# Reshaping a nanobody against a bacterial DUF5333 domain-containing protein

Target, a bacterial DUF5333 domain-containing protein: MTKLFRSLTLIAVLGATPALALEPLNQEAHINESLVAGKVGDTIRKTCPSISAKMFVVLQKLNELEGYARGKGYAEADVKAFLKDPAEKARIKALAQDYLTKAGAVAGDPESYCKVGRDEIAKGTLAGSLLRSWK

Starting binder, a 119-residue nanobody: EVQLVESGGGVVQPGGSLRLSCAASGFKFPIDLMYWYRQAAGIERELIASILKFGGEVYVDSVKGRFTISRDNSENTMYLQMNSLRAEDTGLYYCAAQQKYGGQDLTYWGQGTLVTVSS

The predicted pose of the binder on its target:
């Protein structure tokens, strides 16, 4: 490709420009970063008993993300399929676990997740903005 | 006046199905966020499912794969399809909606519909 398959002409234009196409949903940076942050928060609140989700904030952020995707031109059906796709969900989960590990979370140690969660809240990261610590 | 009216509750055997409806009126449409809560006896209300403004669906783990939330914006109605019902699903099911007015998010509640799962 560039994929260029065009009828023969005396002056060939190789690689006809495609119609402006959206990048695949799994490559759209803002959507994927937001989903990873959400999964980071979900993992922390499920693992750390002293941290809970601010559920209305989570839902408001998801509304905003949905509106962002719509504004970029993604079809609602494509967004729904992407969010339900087990392979995409597994990919987001793996990215979230990688983030948590780099931040200091240790599998089998719930308190390490609590520490990460408190740090995220204190730093005001997107993941931290979804969480409340009772300690 | 803003109203949310639930219907479709009833008595069903374990493994059975029910479909709940929530009719909304008095809102600026489309409604920003709608969701279902349930309340079992002696327990605080728990969020079980939400549907976003443009159709995104969110579920808690205990109902994933068994419950499906949907909305029909032309009818201003939200639904909850509940399959593979268990005794633990017994409770009062509330419809709720959140809408932004004047920069504030306001939450509105229905009165609830009773679901009983018993043999």
């Amino acid at each position: 490709m560039t994929k260029l398959f065009r009828s023969l002409t005396l002056i060939a234009v190789l690689g006809a420009t495609p119609a402006l196409a959206l990048e695949p949903l799994n490559q759209e940076a803002h959507i994927n970063e937001s989903l990873v942050a959400g999964k980071v928060g979900d993992t922390i609140r499920k693992t750390c008993p002293s941290i809970s989700a601010k559920m209305f904030v989570v839902l408001q952020k998801l509304n905003e993300l949905e509106g962002y995707a719509r504004g970029k031109g993604y079809a609602e059906a494509d967004v729904k399929a992407f969010l339900k796709d087990p392979a995409e969900k597994a990919r987001i989960k793996a990215l979230a676990q990688d983030y948590l590990t780099k931040a200091g979370a240790v599998a089998g140690d719930p308190e390490s997740y609590c520490k990460v969660g408190r740090d995220e809240i204190a730093k005001g990261t997107l993941a931290g903005s979804l969480l409340r610590s009772w300690k | 006046e803003v109203q949310l009216v639930e219907s479709g509750g009833g008595v069903v055997q374990p493994g059975g199905s029910l479909r709940l409806s929530c009719a909304a009126s008095g809102f600026k449409f489309p409604i920003d966020l709608m969701y279902w809560y349930r309340q079992a006896a002696g327990i605080e209300r728990e969020l079980i499912a939400s549907i976003l403004k443009f159709g995104g669906e969110v579920y808690v783990d205990s109902v994933k794969g068994r419950f499906t939330i949907s909305r029909d914006n032309s009818e201003n109605t939200m639904y909850l399809q509940m399959n593979s019902l268990r005794a633990e699903d017994t409770g009062l099911y509330y419809c709720a909606a959140q809408q932004k007015y004047g920069g504030q998010d306001l939450t509105y509640w229905g009165q609830g519909t009773l679901v009983t799962v018993s043999s």

The site is a helical surface of the target, running from hydrophobic M55, F56, L59 and L62, past polar Q60 and N63, to E66, R70 and their neighbours. In the starting binder, L33 and Y35 of CDR1 lie against target L59, CDR2 reaches from there to target R70, and Q98 and D105 of CDR3 hydrogen-bond to target Q60. Numbering is sequential along each chain and follows no antibody scheme.

All structures and effects on binding are computed predictions, not measurements. Each step makes replacements in the incumbent, the best design so far.

## Step 1: L52->S/G56->K/E57->Q

How do these replacements alter the interaction with the target?

Result: The predicted interaction is greatly diminished, and the starting design stays.

In the incumbent, L52 rests on target L62, N63 and E66, the G56 backbone hydrogen-bonds to target E66, and E57 grazes target K80. The variant has no reliable pose. Serine may be too small and polar to stand in for leucine, but the three effects cannot be separated.

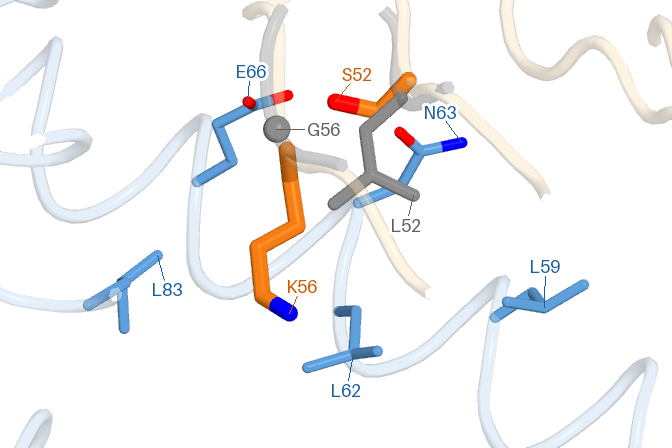
L52->S/G56->K overlaid on the earlier pose near target L62, N63 and E66, with old side chains gray, new ones orange and target residues blue. Here and below, any dashes link polar atoms that lie close in one sampled model; the text goes by what most predictions agree on, which may be fewer bonds.

## Step 2: L33->I/D105->N

Is binding increased, decreased or unchanged by this pair?

Result: Predicted binding is increased, and this design becomes the incumbent.

Binder L33 touches only target L59, whereas I33, branched closer to the backbone, also meets Q60 and N63. In CDR3, N105 gives up the aspartate's hydrogen bond to target Q60. Binder D32 now bonds to target N63 through its side chain instead of its backbone. Broader packing may outweigh the lost bond, though neither replacement is tested alone.

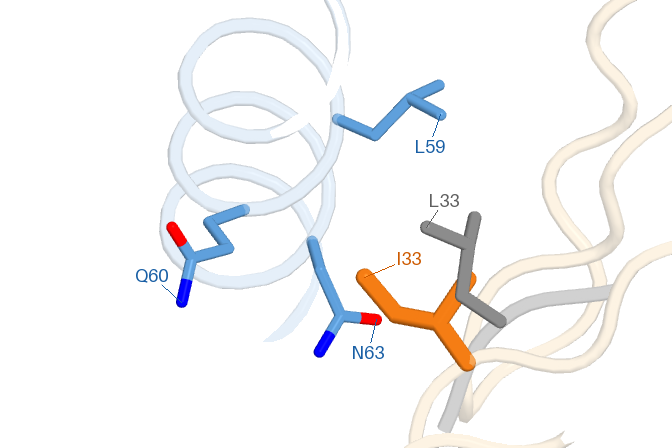
L33->I beside target L59, Q60 and N63.

## Step 3: L52->T/G56->A

Does the nanobody bind better with these CDR2 replacements?

Result: No, it is predicted to bind far worse. The incumbent stays.

The variant cannot be placed with confidence. Threonine is shorter and more polar than L52, so it probably covers target L62 and N63 less well. Alanine also restricts the backbone where binder G56 bonds to target E66, and either change could contribute.

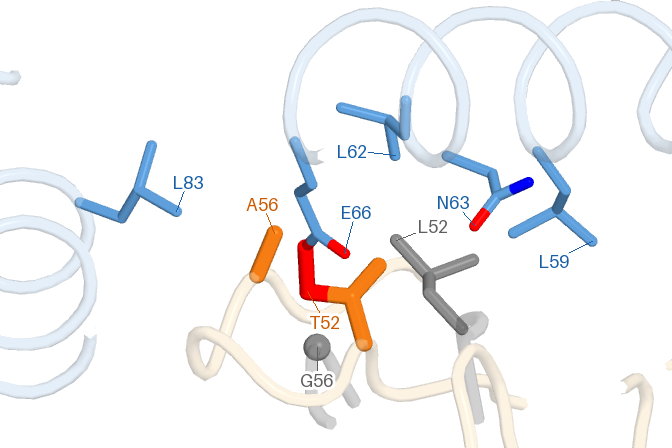
L52->T/G56->A near target L62, N63, E66 and L83.

## Step 4: I33->V/S50->T/N105->D

What is the verdict on these three replacements?

Result: Unfavourable, with much weaker predicted binding. None is kept.

Valine trims a carbon from binder I33, which touches target L59, Q60 and N63, while threonine adds one to binder S50 beside target L59. Binder position 105, near target Q60, regains its original aspartate. Each change is conservative, yet together they leave no dependable pose, which may reflect a close fit around target L59.

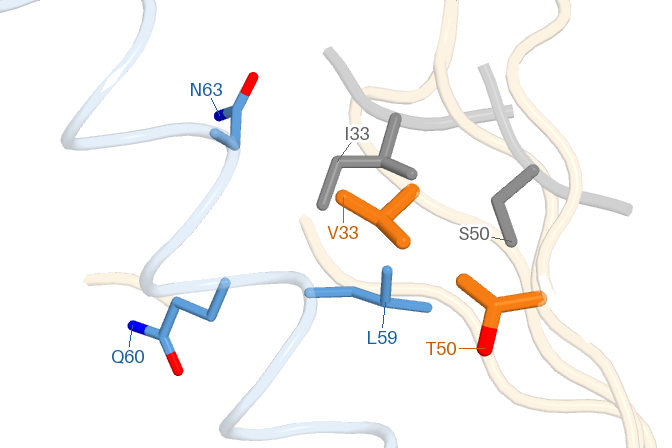
I33->V/S50->T beside target L59, Q60 and N63.

## Step 5: Y35->E/F54->P/G56->A

What do these replacements do to the interaction?

Result: The modelled interaction is sharply diminished, and the incumbent stands.

Glutamate puts a charge where binder Y35 lies against hydrophobic target F56 and L59. Proline removes the binder F54 ring from target E66, G67 and R70 and, along with A56, stiffens a loop whose backbone bonds to target E66. Any of these could explain why no convincing pose emerges.

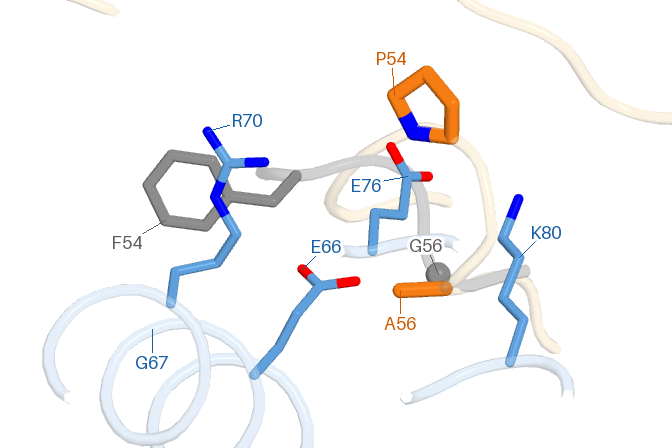
F54->P/G56->A overlaid on the earlier pose near target E66, G67 and R70.

## Step 6: F54->L/G56->T

Does this pair raise binding, lower it or leave it unchanged?

Result: Computed binding rises, and both replacements are carried forward.

Binder L54 keeps the phenylalanine's contacts with target E66 and R70, leaves G67, and reaches E76 and V79. The backbone bonds from binder positions 54 and 56 to target E66 give way to a bond from T56, whose hydroxyl suits a carboxylate. Elsewhere, binder Y35 gains a hydrogen bond to target Q60, and binder I33 slips off target L59. The gain belongs to the pair, and it shows that position 56 need not be glycine.

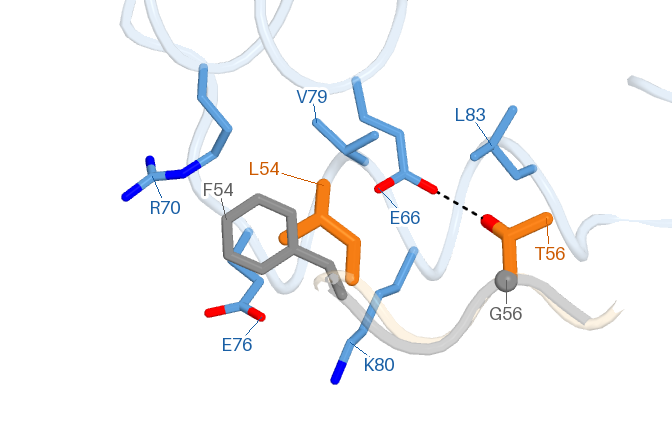
F54->L/G56->T near target E66, R70, E76 and V79, with the old binder overlaid on the new pose.

## Step 7: L52->N

Is the target bound better with asparagine here?

Result: No, binding is expected to be far worse, so L52 stays.

The incumbent's L52 sits against target L62 and N63, whereas the variant finds no trustworthy pose. Asparagine is close to leucine in size but polar, so this single replacement suggests that the position needs a hydrophobic surface.

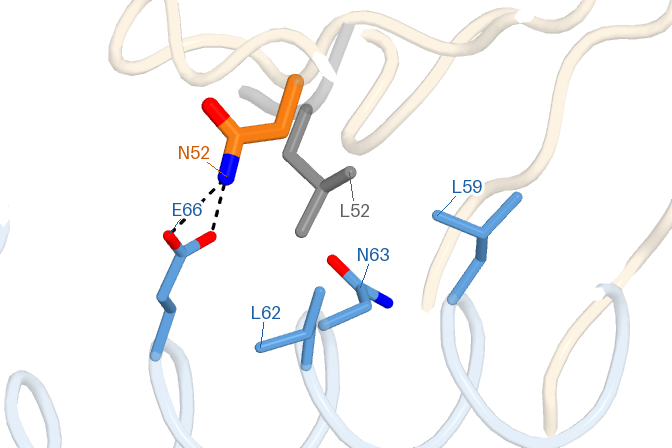
L52->N among target L59, L62, N63 and E66.

## Step 8: S50->T/L52->K

How does this pair fare?

Result: Unfavourably, with far weaker modelled binding. The incumbent remains.

Threonine adds bulk where binder S50 meets target L59, and lysine brings a charge to the leucine's place on target L62 and N63. No reliable pose results. Burying that charge is probably costly even with target E66 nearby, although T50 may share the blame.

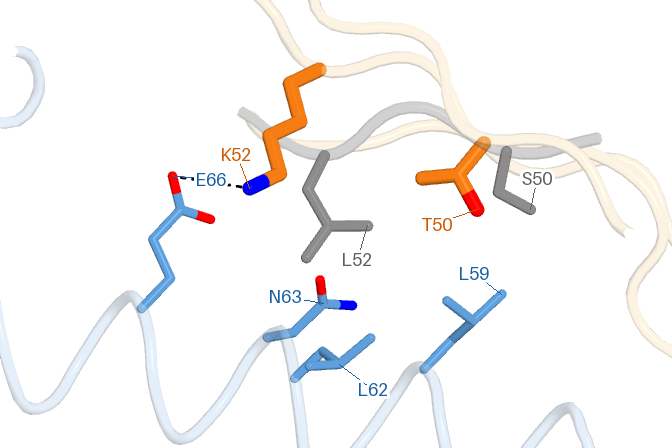
S50->T/L52->K near target L59, L62, N63 and E66.

## Step 9: L52->Y

How does tyrosine at this position alter the interaction?

Result: The predicted interaction is greatly diminished, and leucine is retained.

Tyrosine offers ample surface for packing, yet the variant cannot be confidently positioned. Its rigid ring may not fit the space that leucine fills against target L62 and N63. Shape appears to matter here as well as polarity.

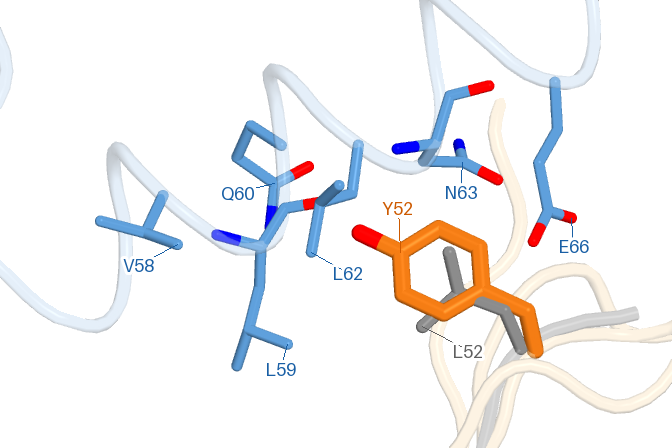
L52->Y overlaid on the earlier pose near target L59, L62, N63 and E66.

## Step 10: D32->A/Q98->N

Is binding increased, decreased or unchanged with these replacements?

Result: Predicted binding is strongly decreased, and neither is kept.

In this incumbent, D32 only brushes target N63, while Q98 hydrogen-bonds to target Q60. Asparagine keeps the amide but is one carbon shorter, so it may not reach. With no dependable pose and D32 changed too, that remains an inference.

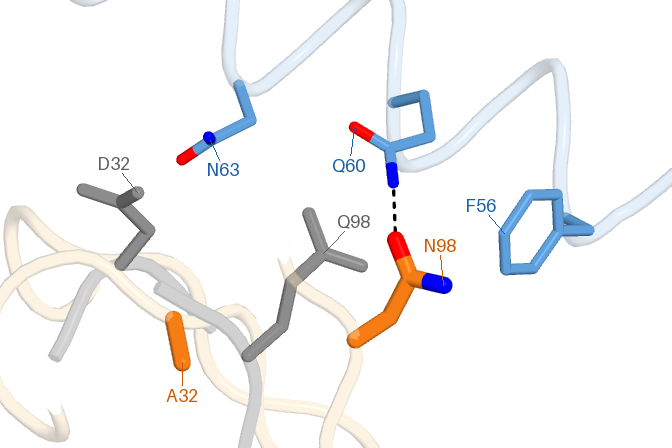
D32->A/Q98->N near target F56, Q60 and N63.

## Step 11: D32->G/K53->T

Does the nanobody bind better with this pair?

Result: No, it is predicted to bind worse. The incumbent holds.

Binder G32 loses the aspartate's light touch on target N63. Binder T53 forms backbone and side-chain hydrogen bonds to that residue, where K53 has no lasting contact. Binder I33 gains packing against target L59 and Q60, but binder Y35 loses its bond to Q60. That loss, or a looser CDR1 with glycine, may outweigh the gains; the contacts do not settle it.

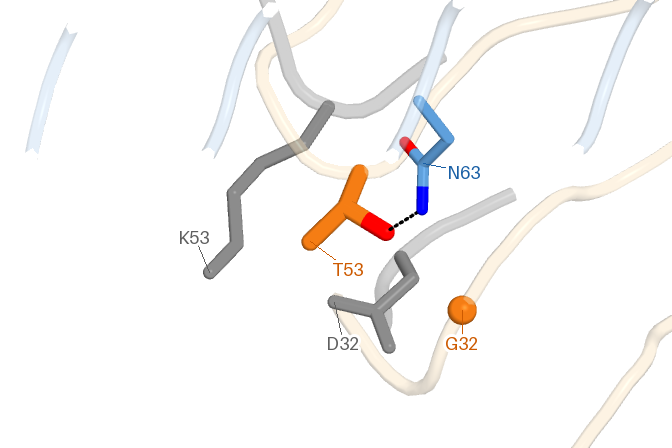
D32->G/K53->T beside target N63.

## Step 12: D32->H/T56->H

What is the verdict on histidine at both positions?

Result: Unfavourable, as computed binding is much weaker. Both are dropped.

One ring replaces the binder T56 hydroxyl that bonds to target E66, and the other replaces binder D32 at the edge of target N63. No convincing pose is found, perhaps because histidine is too bulky at one or both positions.

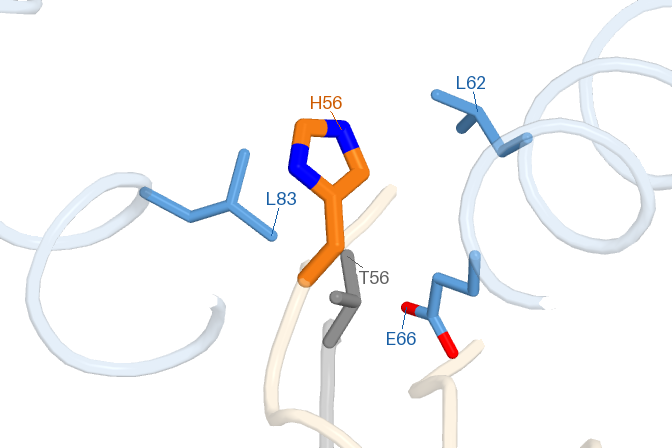
T56->H near target L62, E66 and L83.

## Step 13: T107->V

How does this CDR3 replacement affect the interaction?

Result: The predicted interaction is enhanced, and V107 joins the incumbent.

Neither threonine nor valine makes steady contact with the target here, so contacts do not explain the gain. Exchanging a hydroxyl for a methyl group might act indirectly, through the way CDR3 folds against the nanobody.

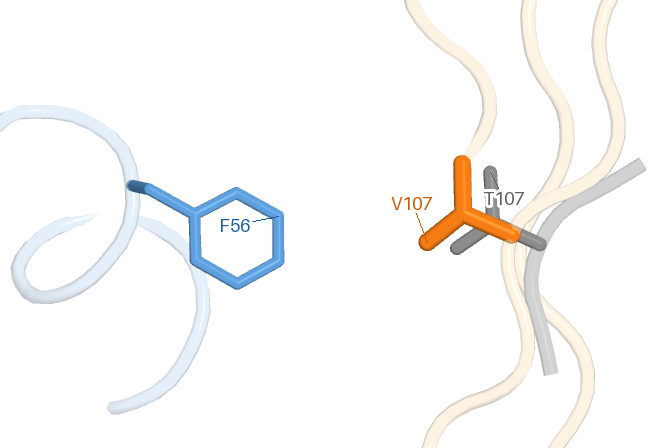
T107->V shown with target F56.

## Step 14: I33->F/Y35->I/L54->K

Does binding go up, go down or stay level with these replacements?

Result: Modelled binding falls steeply, and the incumbent stays.

Phenylalanine enlarges binder I33 beside target N63. Isoleucine removes the binder Y35 ring from target F56 and L59, along with its hydrogen bond to Q60. Lysine puts a charge where binder L54 meets target E66, R70, E76 and V79. The variant has no reliable pose, and no single cause can be assigned.

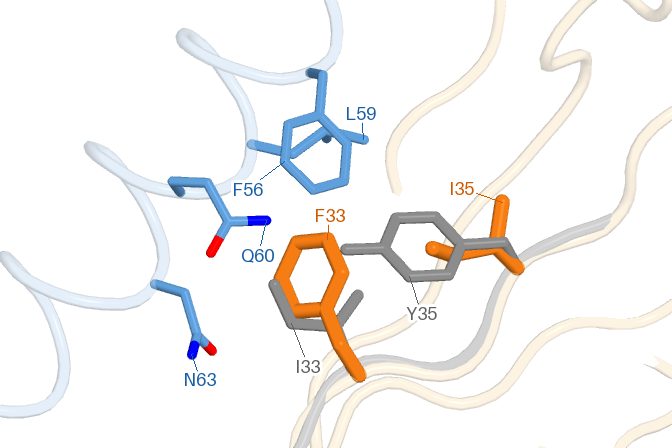
I33->F/Y35->I overlaid on the earlier pose near target F56, L59, Q60 and N63.

## Step 15: I31->N/K53->R/V58->W

Does the nanobody bind better with these three?

Result: Yes, it is predicted to bind better, and all three are carried forward.

In the incumbent, K53 offers only a backbone hydrogen bond to target N63. R53 keeps it, adds bonds to that residue's side chain and backbone, and lies along target N63, E66 and G67. Arginine's broad, donor-rich end suits such a polar patch.

Binder W58 keeps the valine's contact with target L59 and extends to hydrophobic M55, which binder framework residue L47 now also touches. Target L59 regains binder I33 but loses binder Y35 and S50. Binder position 31 has no steady contact before or after. R53 and W58 are plausible contributors, but neither is isolated.

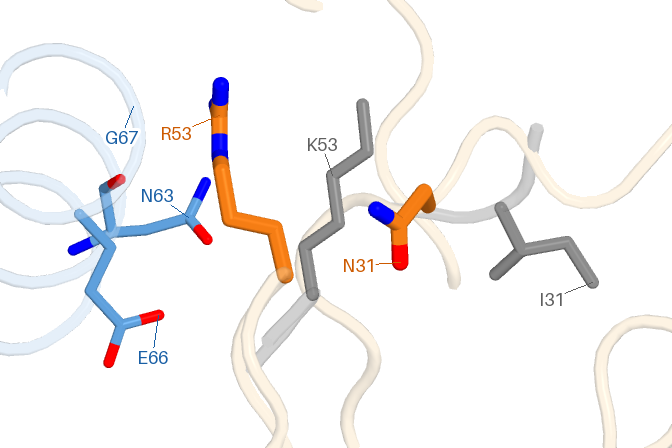
I31->N/K53->R shown with target N63, E66 and G67.

## Step 16: P30->A/Y101->V

What is the verdict on this pair?

Result: Unfavourable, with weaker predicted binding. The incumbent stands.

Neither position, in CDR1 and CDR3 respectively, holds a steady target contact in either design. Even so, binder D32 and Y35 lose their hydrogen bonds to target N63 and Q60, and binder L47 leaves target M55, while binder I33 and Q98 gain packing on target Q60. The proline or tyrosine may help hold the loops in shape.

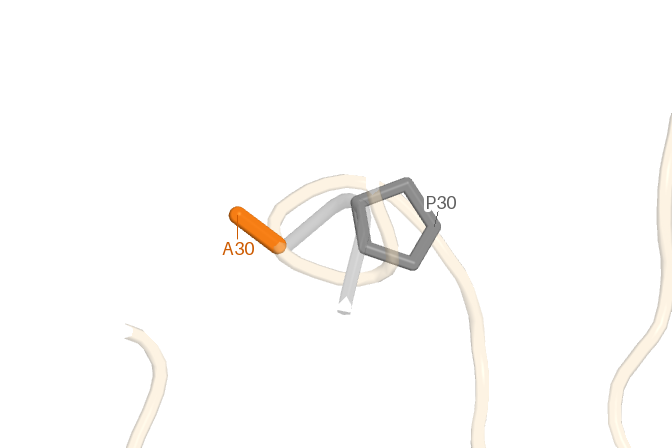
P30->A, with no target residue close enough to be drawn.

## The final design

The best design comes from step 15 and is predicted to bind far better than the start, with a confidently modelled interface. It carries I31->N/L33->I/K53->R/F54->L/G56->T/V58->W/D105->N/T107->V.

Final sequence: EVQLVESGGGVVQPGGSLRLSCAASGFKFPNDIMYWYRQAAGIERELIASILRLGTEWYVDSVKGRFTISRDNSENTMYLQMNSLRAEDTGLYYCAAQQKYGGQNLVYWGQGTLVTVSS

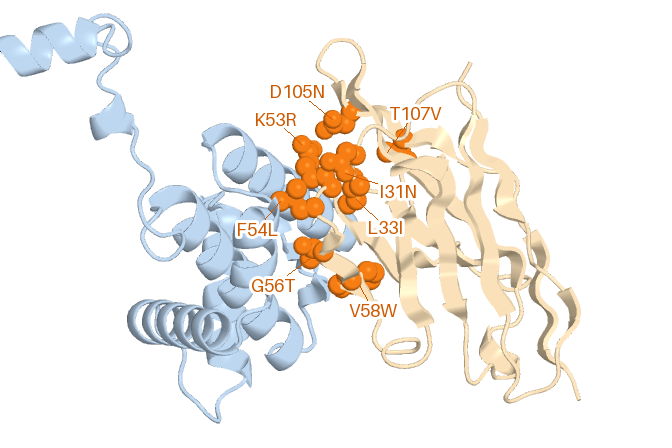
The whole final complex, with the target pale blue, the binder pale orange and side chains that differ from the start as orange spheres.

## What this target wants from a binder

The predictions favour hydrophobic cover for target M55, F56, L59 and L62, supplied by binder I33, Y35, L47, L52 and W58. The clearest preference is for leucine at 52: asparagine and tyrosine each do great harm alone, and designs carrying serine, threonine or lysine there also fare far worse.

On the polar surface, they favour hydrogen-bonding partners: binder Y35 and Q98 for target Q60, binder D32 and R53 for target N63, and binder T56 and the L54 backbone for target E66. Leucine at 54 also extends the packing to target E76 and V79. Most of these preferences come from combined replacements and are less certain.

The predictions argue against polar, charged or aromatic residues at binder position 52, and against combinations that replace D32, Y35 or S50 or shorten Q98. Positions without steady contacts matter too: valine is favoured over threonine at 107, and P30 with Y101 over alanine with valine.